Researcher: The target is thioredoxin from Pancrustacea: MGAVRVINDDGQFHGEMSNAGTKLVVVDFTATWCGPCQRIAPVFEQLSVKYLNAVFLKVDVDKYAETAAGQGVSAMPTFIFYRNRTRLGLCQGADPSGLTHVRGFV

The starting nanobody, numbered sequentially along its chain, is: QVQLVESGGRLVQTGGSLRLSCAASGDTSSINSMGWFRQAPGKEREFVAAINRRVDLAYYADSVAGRFTISRDNAKNTVALQMNSLKPEDTAIYYCAALRIISSDSPYFYWGQGTQVTVSS

Modelled complex:
């Protein structure tokens, strides 16, 4: 429990949102060829094992561009926080300090 | 099977603007996204910007967000990088890149030969 779940299709994204119930969902919108995205990925993994009552998802924006565009992704990486399918906030960039908001939302 | 040719690199002054273009040819139907990387002397190649070929999605490295804009012309199989508010640290060889994703496999990349951008103080 508490590991990052890599999205393999757009339907899975919606399924994860439905299955989360009232849990915080944190989504890492990332791209393989984005260096800053790869540098912060270990921090996101660390958070996923620290906050077991939250769901951590990873979405490749090149594979699932419709999902990313629907969420307004433009700067990379982008992390979006949800509860009950409602967007709570976001942070952008490879600065780990933005991800400390997980503590405040759980 | 995909060839990428960059153009537009030149010398510009700090604060100036420059537009790069990249034309793709060959088997382009399988390309998911196109983008730009750059490599400054003594540094590793770094991501700059990318745009999806089908969906209205463009994304940028933090260092260029707000200054650079990537666009596409699917009829011509081209992408362009509009670079505004240029700084000396933007000096680099700029490489066009194309990303091909085959289902569950690792992504495959095509690279252009690069175009030199020099920003003088």
């Amino acid at each position: 429990m508490g590991a990052v779940r890599v999205i393999n299709d757009d339907g899975q994204f919606h399924g994860e949102m439905s299955n989360a119930g009232t849990k915080l969902v944190v989504v890492d919108f990332t791209a393989t060829w984005c260096g800053p995205c790869q540098r912060i990925a270990p921090v996101f993994e660390q958070l996923s094992v620290k906050y077991l009552n939250a769901v951590f998802l990873k979405v490749d924006v090149d594979k699932y561009a419709e999902t990313a565009a629907g969420q307004g992704v433009s700067a990379m990486p982008t992390f979006i926080f949800y509860r009950n399918r409602t967007r709570l906030g976001l942070c952008q960039g490879a600065d780990p300090s933005g991800l400390t908001h997980v503590r405040g939302f759980v | 099977q995909v060839q990428l040719v960059e153009s537009g690199g030149r010398l510009v002054q700090t604060g100036g603007s420059l537009r790069l273009s990249c034309a793709a040819s060959g088997d382009t139907s399988s390309i998911n996204s196109m983008g730009w990387f750059r490599q400054a002397p003594g540094k590793e190649r770094e991501f700059v910007a990318a745009i999806n070929r089908r969906v209205d999605l463009a994304y940028y490295a933090d260092s260029v967000a707000g200054r650079f804009t990537i666009s596409r012309d699917n009829a011509k199989n081209t992408v362009a990088l509009q670079m505004n508010s240029l700084k000396p640290e933007d000096t680099a060889i700029y490489y066009c890149a194309a990303l091909r994703i085959i289902s569950s496999d690792s992504p495959y990349f095509y690279w252009g030969q690069g175009t030199q951008v020099t920003v003088s103080s």

Modeller: All structures and binding outcomes here are computed predictions rather than measurements.

Researcher: Should Leu99Tyr, in the binder's CDR3, be considered a gain-of-binding variant?

Modeller: No, it is predicted to lose binding. Tyrosine keeps leucine's contacts with target Trp33 and Asp62 and adds a hydrogen bond to Thr32. However, binder Tyr59 stops packing against target Asp62, and binder Pro107 leaves target Thr32, so the larger ring may displace its neighbours. The starting design remains the reference, our best so far.

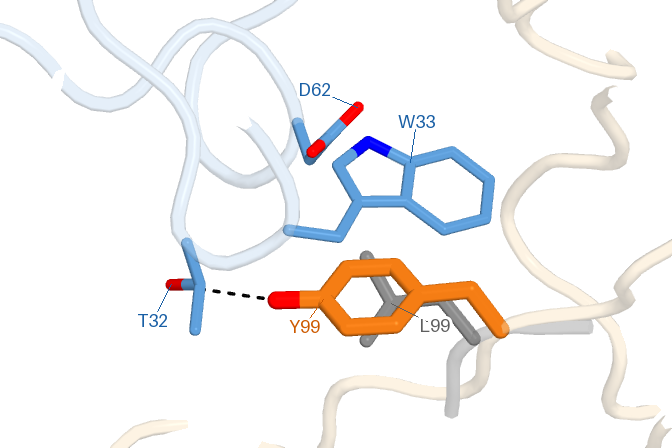
Leu99Tyr beside target Thr32, Trp33 and Asp62, with the old side chain gray, the new one orange and target residues blue. These views use one predicted model apiece and draw its polar contacts as dashes; the text counts only contacts that most of the models share.

Researcher: Will Asn52Phe, in CDR2, let the binder engage the target more strongly?

Modeller: No, far less strongly in the model, which finds no reliable docking arrangement. The asparagine rests against Ala65 on a target helix, where a rigid phenyl ring may not fit.

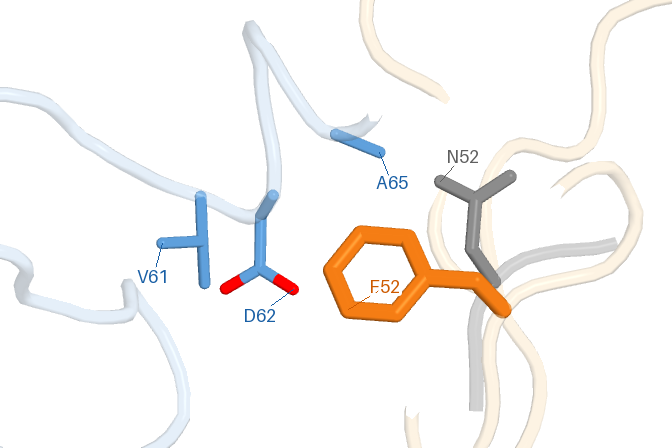
Asn52Phe with target Val61, Asp62 and Ala65.

Researcher: If we make Ser33Gly + Val55Lys + Leu99Gly, across all three CDRs, do we lose affinity?

Modeller: Yes, predicted affinity falls sharply, and the binder's placement becomes uncertain. Binder Ser33 and Leu99 both touch target Trp33 and Asp62, the serine hydrogen-bonding to the latter, and glycine offers no side chain for either role. Lysine also puts a charge where valine meets target Ala65 and Glu66. The three effects cannot be separated.

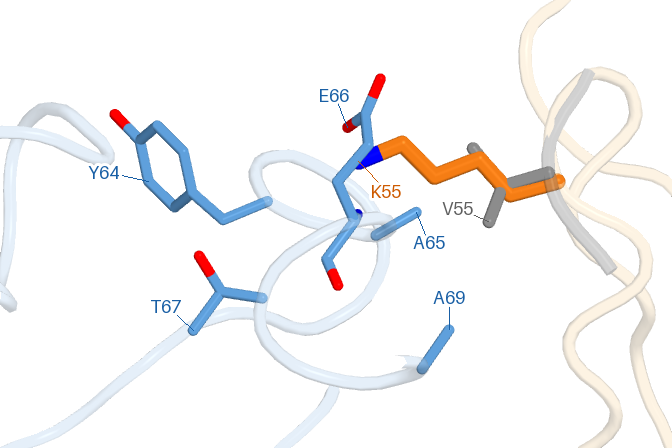
Val55Lys laid onto the reference pose, with target Tyr64, Ala65, Glu66, Thr67 and Ala69.

Researcher: Would Leu99Gly + Pro107Glu, both in CDR3, leave the binder binding any differently from the reference?

Modeller: Yes, it is expected to bind much more weakly, with no dependable complex. Leucine's cover over target Trp33 goes, as does the proline lying against target Thr32. Both replacements could also loosen the loop.

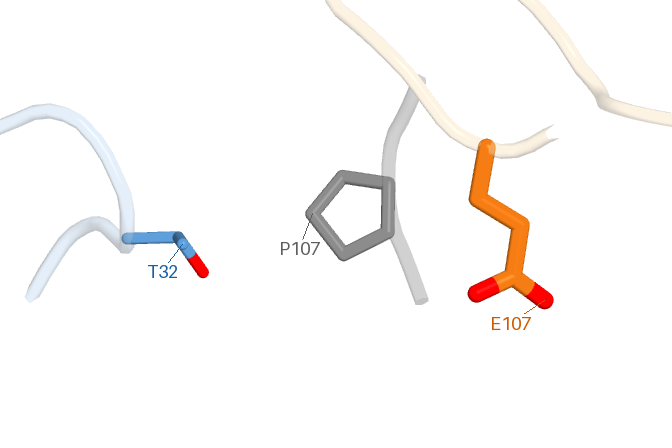
Pro107Glu laid onto the reference pose, beside target Thr32.

Researcher: Does Val55Leu + Tyr59Asp, in CDR2, count as a gain-of-binding variant?

Modeller: No, it suffers a large predicted loss and finds no settled position. Binder Tyr59 touches target Ala31, Val61, Asp62, Ser74 and Met76, and hydrogen-bonds to Trp33 and Asp62. Aspartate cannot span that surface and would bring a negative charge near target Asp62. That seems the likelier cause, though the longer side chain at binder position 55 may contribute.

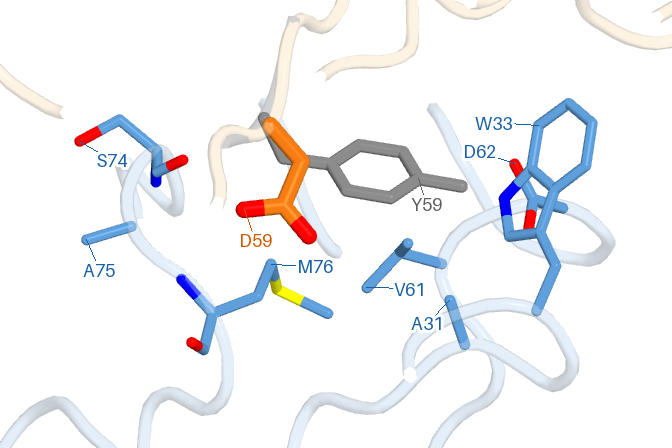
Tyr59Asp laid onto the reference pose, with target Ala31, Trp33, Val61, Asp62, Ser74, Ala75 and Met76.

Researcher: Will Ala58Thr in CDR2, with Pro107Ser + Phe109Asp in CDR3, strengthen engagement?

Modeller: No, predicted binding is about as strong. Threonine, like alanine, only grazes target Val73 and Ser74, and serine makes less contact with Thr32 than proline does. Aspartate trades phenylalanine's packing on target Trp33 for a hydrogen bond to it. Binder Ser33, Phe47 and Leu57 lose packing against target Trp33, Cys34 and Ala69, respectively. The new bond may offset these losses, and the reference stands.

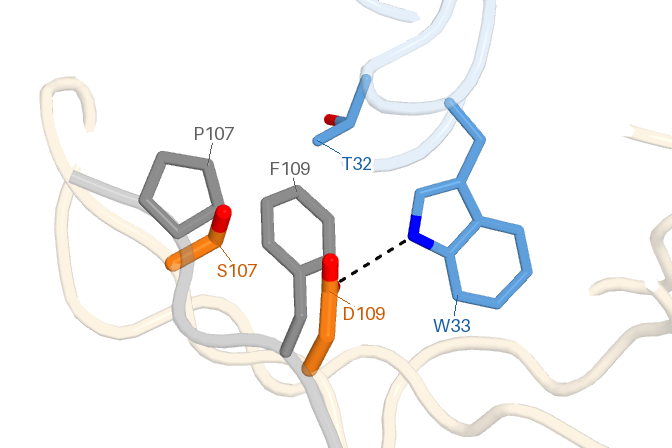
Phe109Asp and Pro107Ser with target Thr32 and Trp33.

Researcher: If we make Leu57Ile + Leu99Gly, in CDR2 and CDR3, do we lose affinity?

Modeller: Yes, computed affinity drops steeply, leaving no trustworthy pose. Binder Leu57 lies on a nonpolar patch of target Val61, Ala65, Ala68 and Ala69. Isoleucine branches nearer the backbone and may fit it poorly, but losing the leucine beside target Trp33 could also explain the drop.

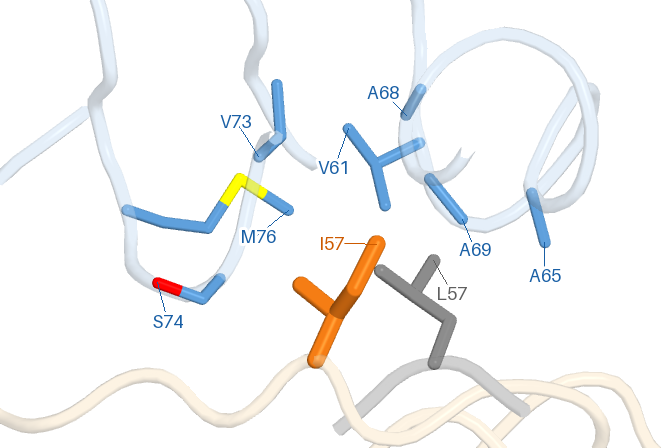
Leu57Ile with target Val61, Ala65, Ala68, Ala69, Val73, Ser74 and Met76.

Researcher: Would Ser33Met in CDR1, paired with Leu57Ile, bind any differently?

Modeller: Yes, far more weakly by prediction, again without a clear docking position. Methionine cannot replace serine's hydrogen bond to target Asp62 and may crowd target Trp33. Isoleucine's share of the loss remains unknown.

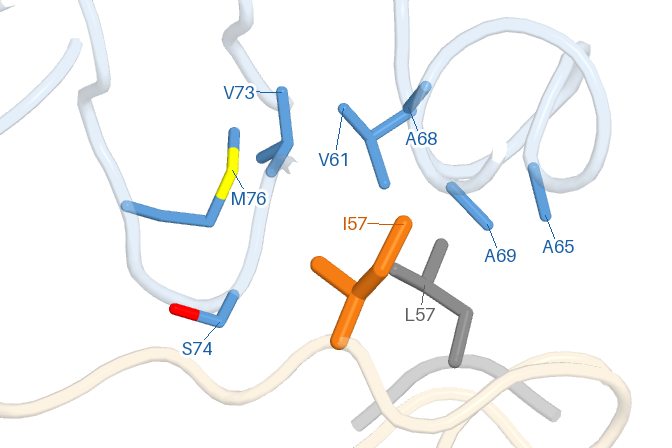
Leu57Ile among target Val61, Ala65, Ala68, Ala69, Val73, Ser74 and Met76.

Researcher: Should Ser29Phe + Leu57Phe, in CDR1 and CDR2, be considered a gain-of-binding variant?

Modeller: Yes, it gains binding in the model and becomes the reference. Binder Phe57 keeps leucine's contacts with target Val61, Ala65, Ala68 and Ala69 and also reaches Val73, plausibly covering more nonpolar surface. Binder position 29 has no consistent contact before or after, although this candidate alone cannot divide the credit.

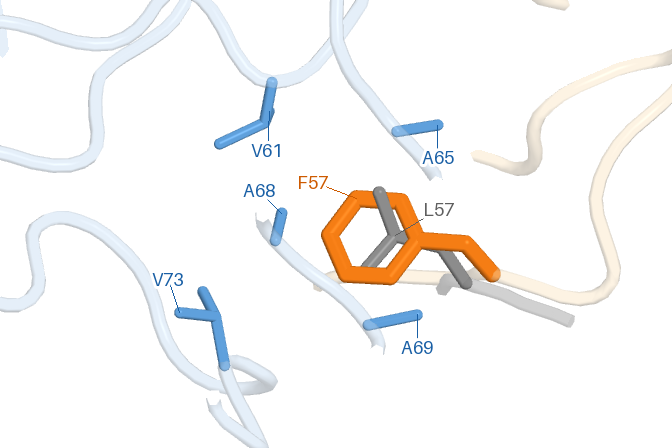
Leu57Phe with target Val61, Ala65, Ala68, Ala69 and Val73.

Researcher: Will Phe109Leu, in CDR3, let the binder engage more strongly?

Modeller: Yes, it is predicted to engage more strongly, and we carry it forward. Both side chains sit against target Trp33, so the contacts do not explain the gain. The smaller, more flexible leucine may settle more easily against the indole ring.

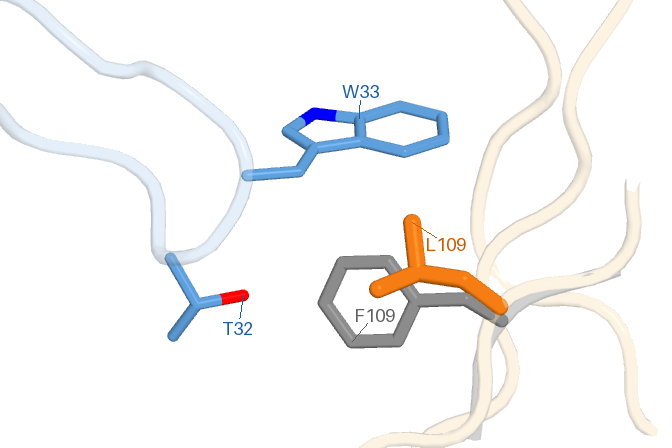
Phe109Leu with target Thr32 and Trp33.

Researcher: If we make Ala50Gly + Ala97Phe, in CDR2 and CDR3, does affinity suffer?

Modeller: Yes, modelled affinity falls heavily, and no convincing complex forms. Both alanines line the pocket for target Trp33. Glycine removes a methyl group from its wall, while phenylalanine may occupy space the tryptophan needs. Either could be responsible.

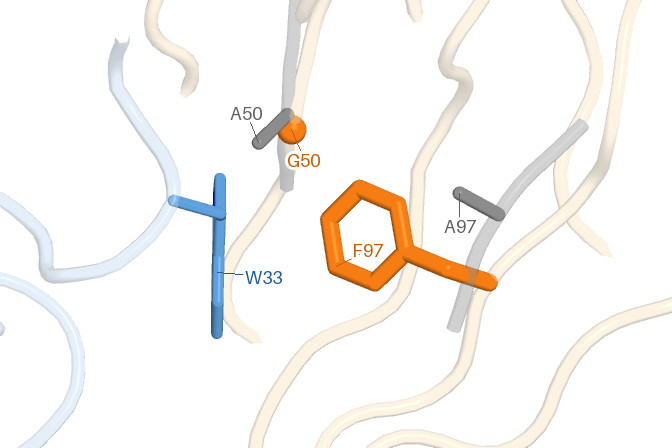
Ala97Phe and Ala50Gly around target Trp33.

Researcher: Would Ser104Asp, in CDR3, bind any differently from the reference?

Modeller: No, essentially no differently in the prediction. Neither residue holds a lasting contact with the target, so the new charge apparently finds no partner. We keep the serine.

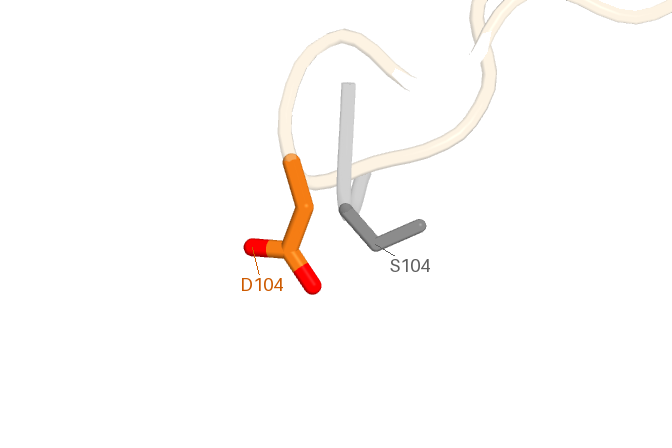
Ser104Asp, with no target residue close enough to draw.

Researcher: Is Ala50Asp + Val55Leu + Leu99Phe, across CDR2 and CDR3, a gain-of-binding variant?

Modeller: No, the predicted loss is large, and the docking is unresolved. Aspartate would place a charge against target Trp33, phenylalanine adds bulk beside Trp33 and Asp62, and leucine alters the fit against Ala65 and Glu66. Burying that charge looks costly, but no single replacement can be blamed.

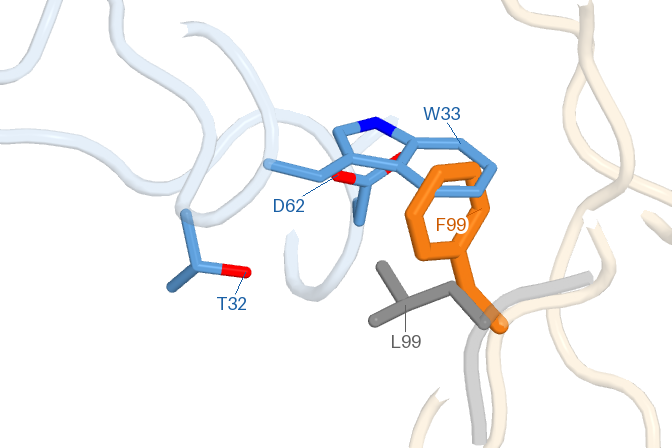
Leu99Phe laid onto the reference pose, with target Thr32, Trp33 and Asp62.

Researcher: Will the CDR2 reversion Phe57Leu let the binder engage more strongly?

Modeller: No, less strongly, according to the model. Leucine still covers target Val61 and the three helix alanines but no longer reaches Val73. Binder Tyr59 regains contact with target Ser74, evidently without compensating. Because binder Phe29 is retained, this isolates the benefit of Phe57, which stays.

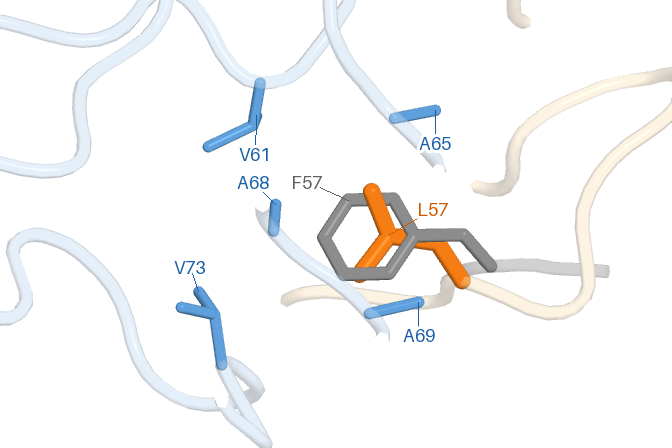
Phe57Leu with target Val61, Ala65, Ala68, Ala69 and Val73.

Researcher: If we make Phe57Leu + Leu99Gly, do we lose affinity?

Modeller: Yes, expected affinity falls drastically, with no credible pose. The reversion alone still docks, so the additional damage points to Leu99Gly, probably through lost packing on target Trp33 and Asp62 or a looser CDR3.

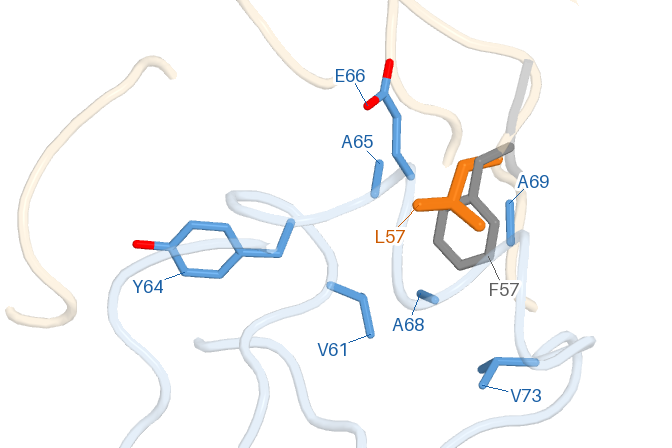
Phe57Leu laid onto the reference pose, with target Val61, Tyr64, Ala65, Glu66, Ala68, Ala69 and Val73.

Researcher: Would Tyr108Glu, in CDR3, change how the binder binds?

Modeller: No, predicted binding is essentially unchanged. Neither side chain makes regular contact with the target, which probably explains why exchanging a ring for a charge matters so little. The reference keeps its tyrosine.

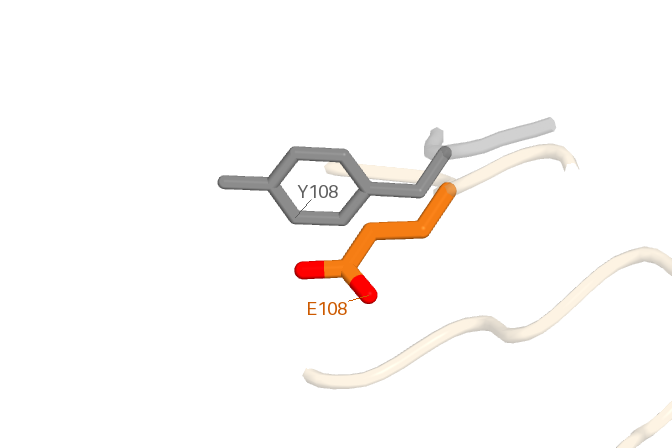
Tyr108Glu, with no target residue near enough to show.

Researcher: Should Asp105Ile, in CDR3, be considered a gain-of-binding variant?

Modeller: No, it loses binding in the prediction. In the reference, binder Asp105 forms a salt bridge with target Lys63, which the uncharged isoleucine merely brushes. Binder Tyr59 and Pro107 pick up contacts with target Ser74 and Thr32, respectively, but these seem not to make up for the charge pair.

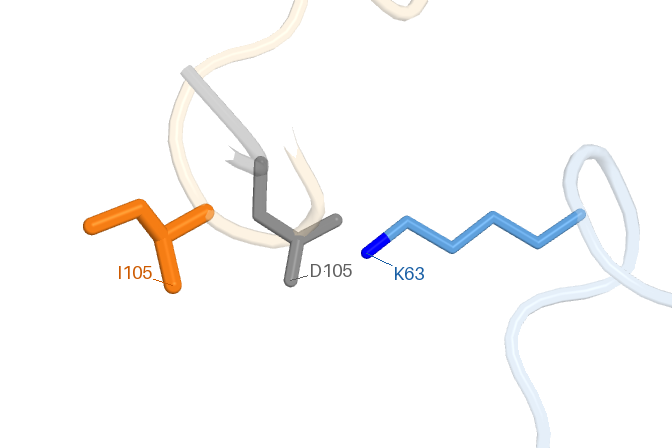
Asp105Ile beside target Lys63.

Researcher: Will Ile31Leu in CDR1, with Ile102Thr + Ser106Glu in CDR3, let the binder engage more strongly?

Modeller: Yes, more strongly in the model, making this candidate the reference. None of these positions touches the target consistently before or after, so the contacts offer no explanation. An effect on loop shape or overall charge is possible, but no individual replacement can be credited.

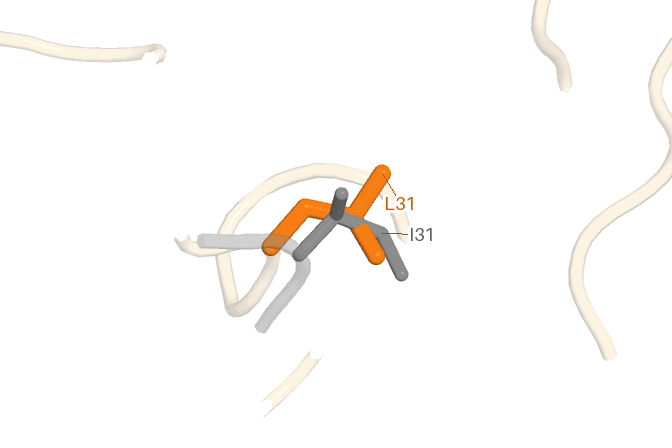
Ile31Leu, with no target residue close enough to draw.

Researcher: Which design is best overall?

Modeller: That latest reference, carrying Ser29Phe + Ile31Leu + Leu57Phe + Ile102Thr + Ser106Glu + Phe109Leu. It is predicted to bind far better than the starting design, through a confidently modelled interface.

Its sequence is: QVQLVESGGRLVQTGGSLRLSCAASGDTFSLNSMGWFRQAPGKEREFVAAINRRVDFAYYADSVAGRFTISRDNAKNTVALQMNSLKPEDTAIYYCAALRITSSDEPYLYWGQGTQVTVSS

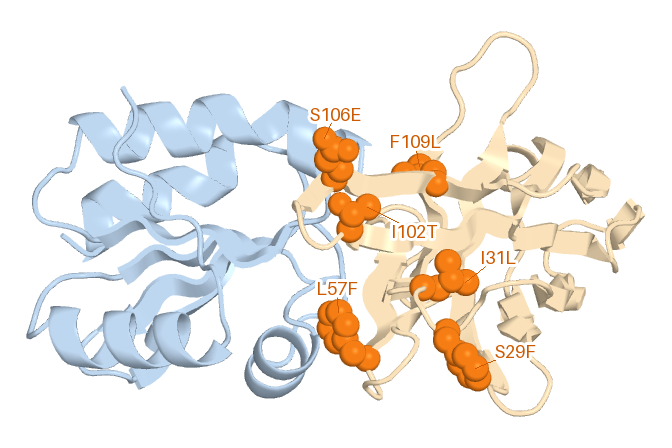
The whole final complex, with the target pale blue, the binder pale orange and side chains that differ from the start as orange spheres.

Researcher: What does this target want from a binder?

Modeller: The predictions favor a snug, largely nonpolar pocket for target Trp33, formed by binder Ser33, Phe37, Ala50, Tyr59, Ala97, Leu99 and Leu109. Leucine does better than tyrosine at position 99 and better than phenylalanine at 109. The small residues at 33, 50 and 97 look worth keeping, though they change only in combinations.

On the target's helix, the models favor binder Phe57, whose ring spans the alanines and reaches Val61 and Val73, with compact Asn52 and Val55 alongside. The polar links to preserve run from binder Ser33 to target Asp62, from binder Tyr59 to target Trp33 and Asp62, from binder Asp105 to target Lys63, and from the backbone of binder Tyr60 to that of target Ser74 and Met76.

The predictions argue against a bulky ring at binder position 52, glycine at 99 and removing the charge at 105. Less certainly, they also disfavor aspartate at 50 or 59 and isoleucine at 57. Binder positions 104 and 108 tolerate an acidic side chain but show no predicted gain from it.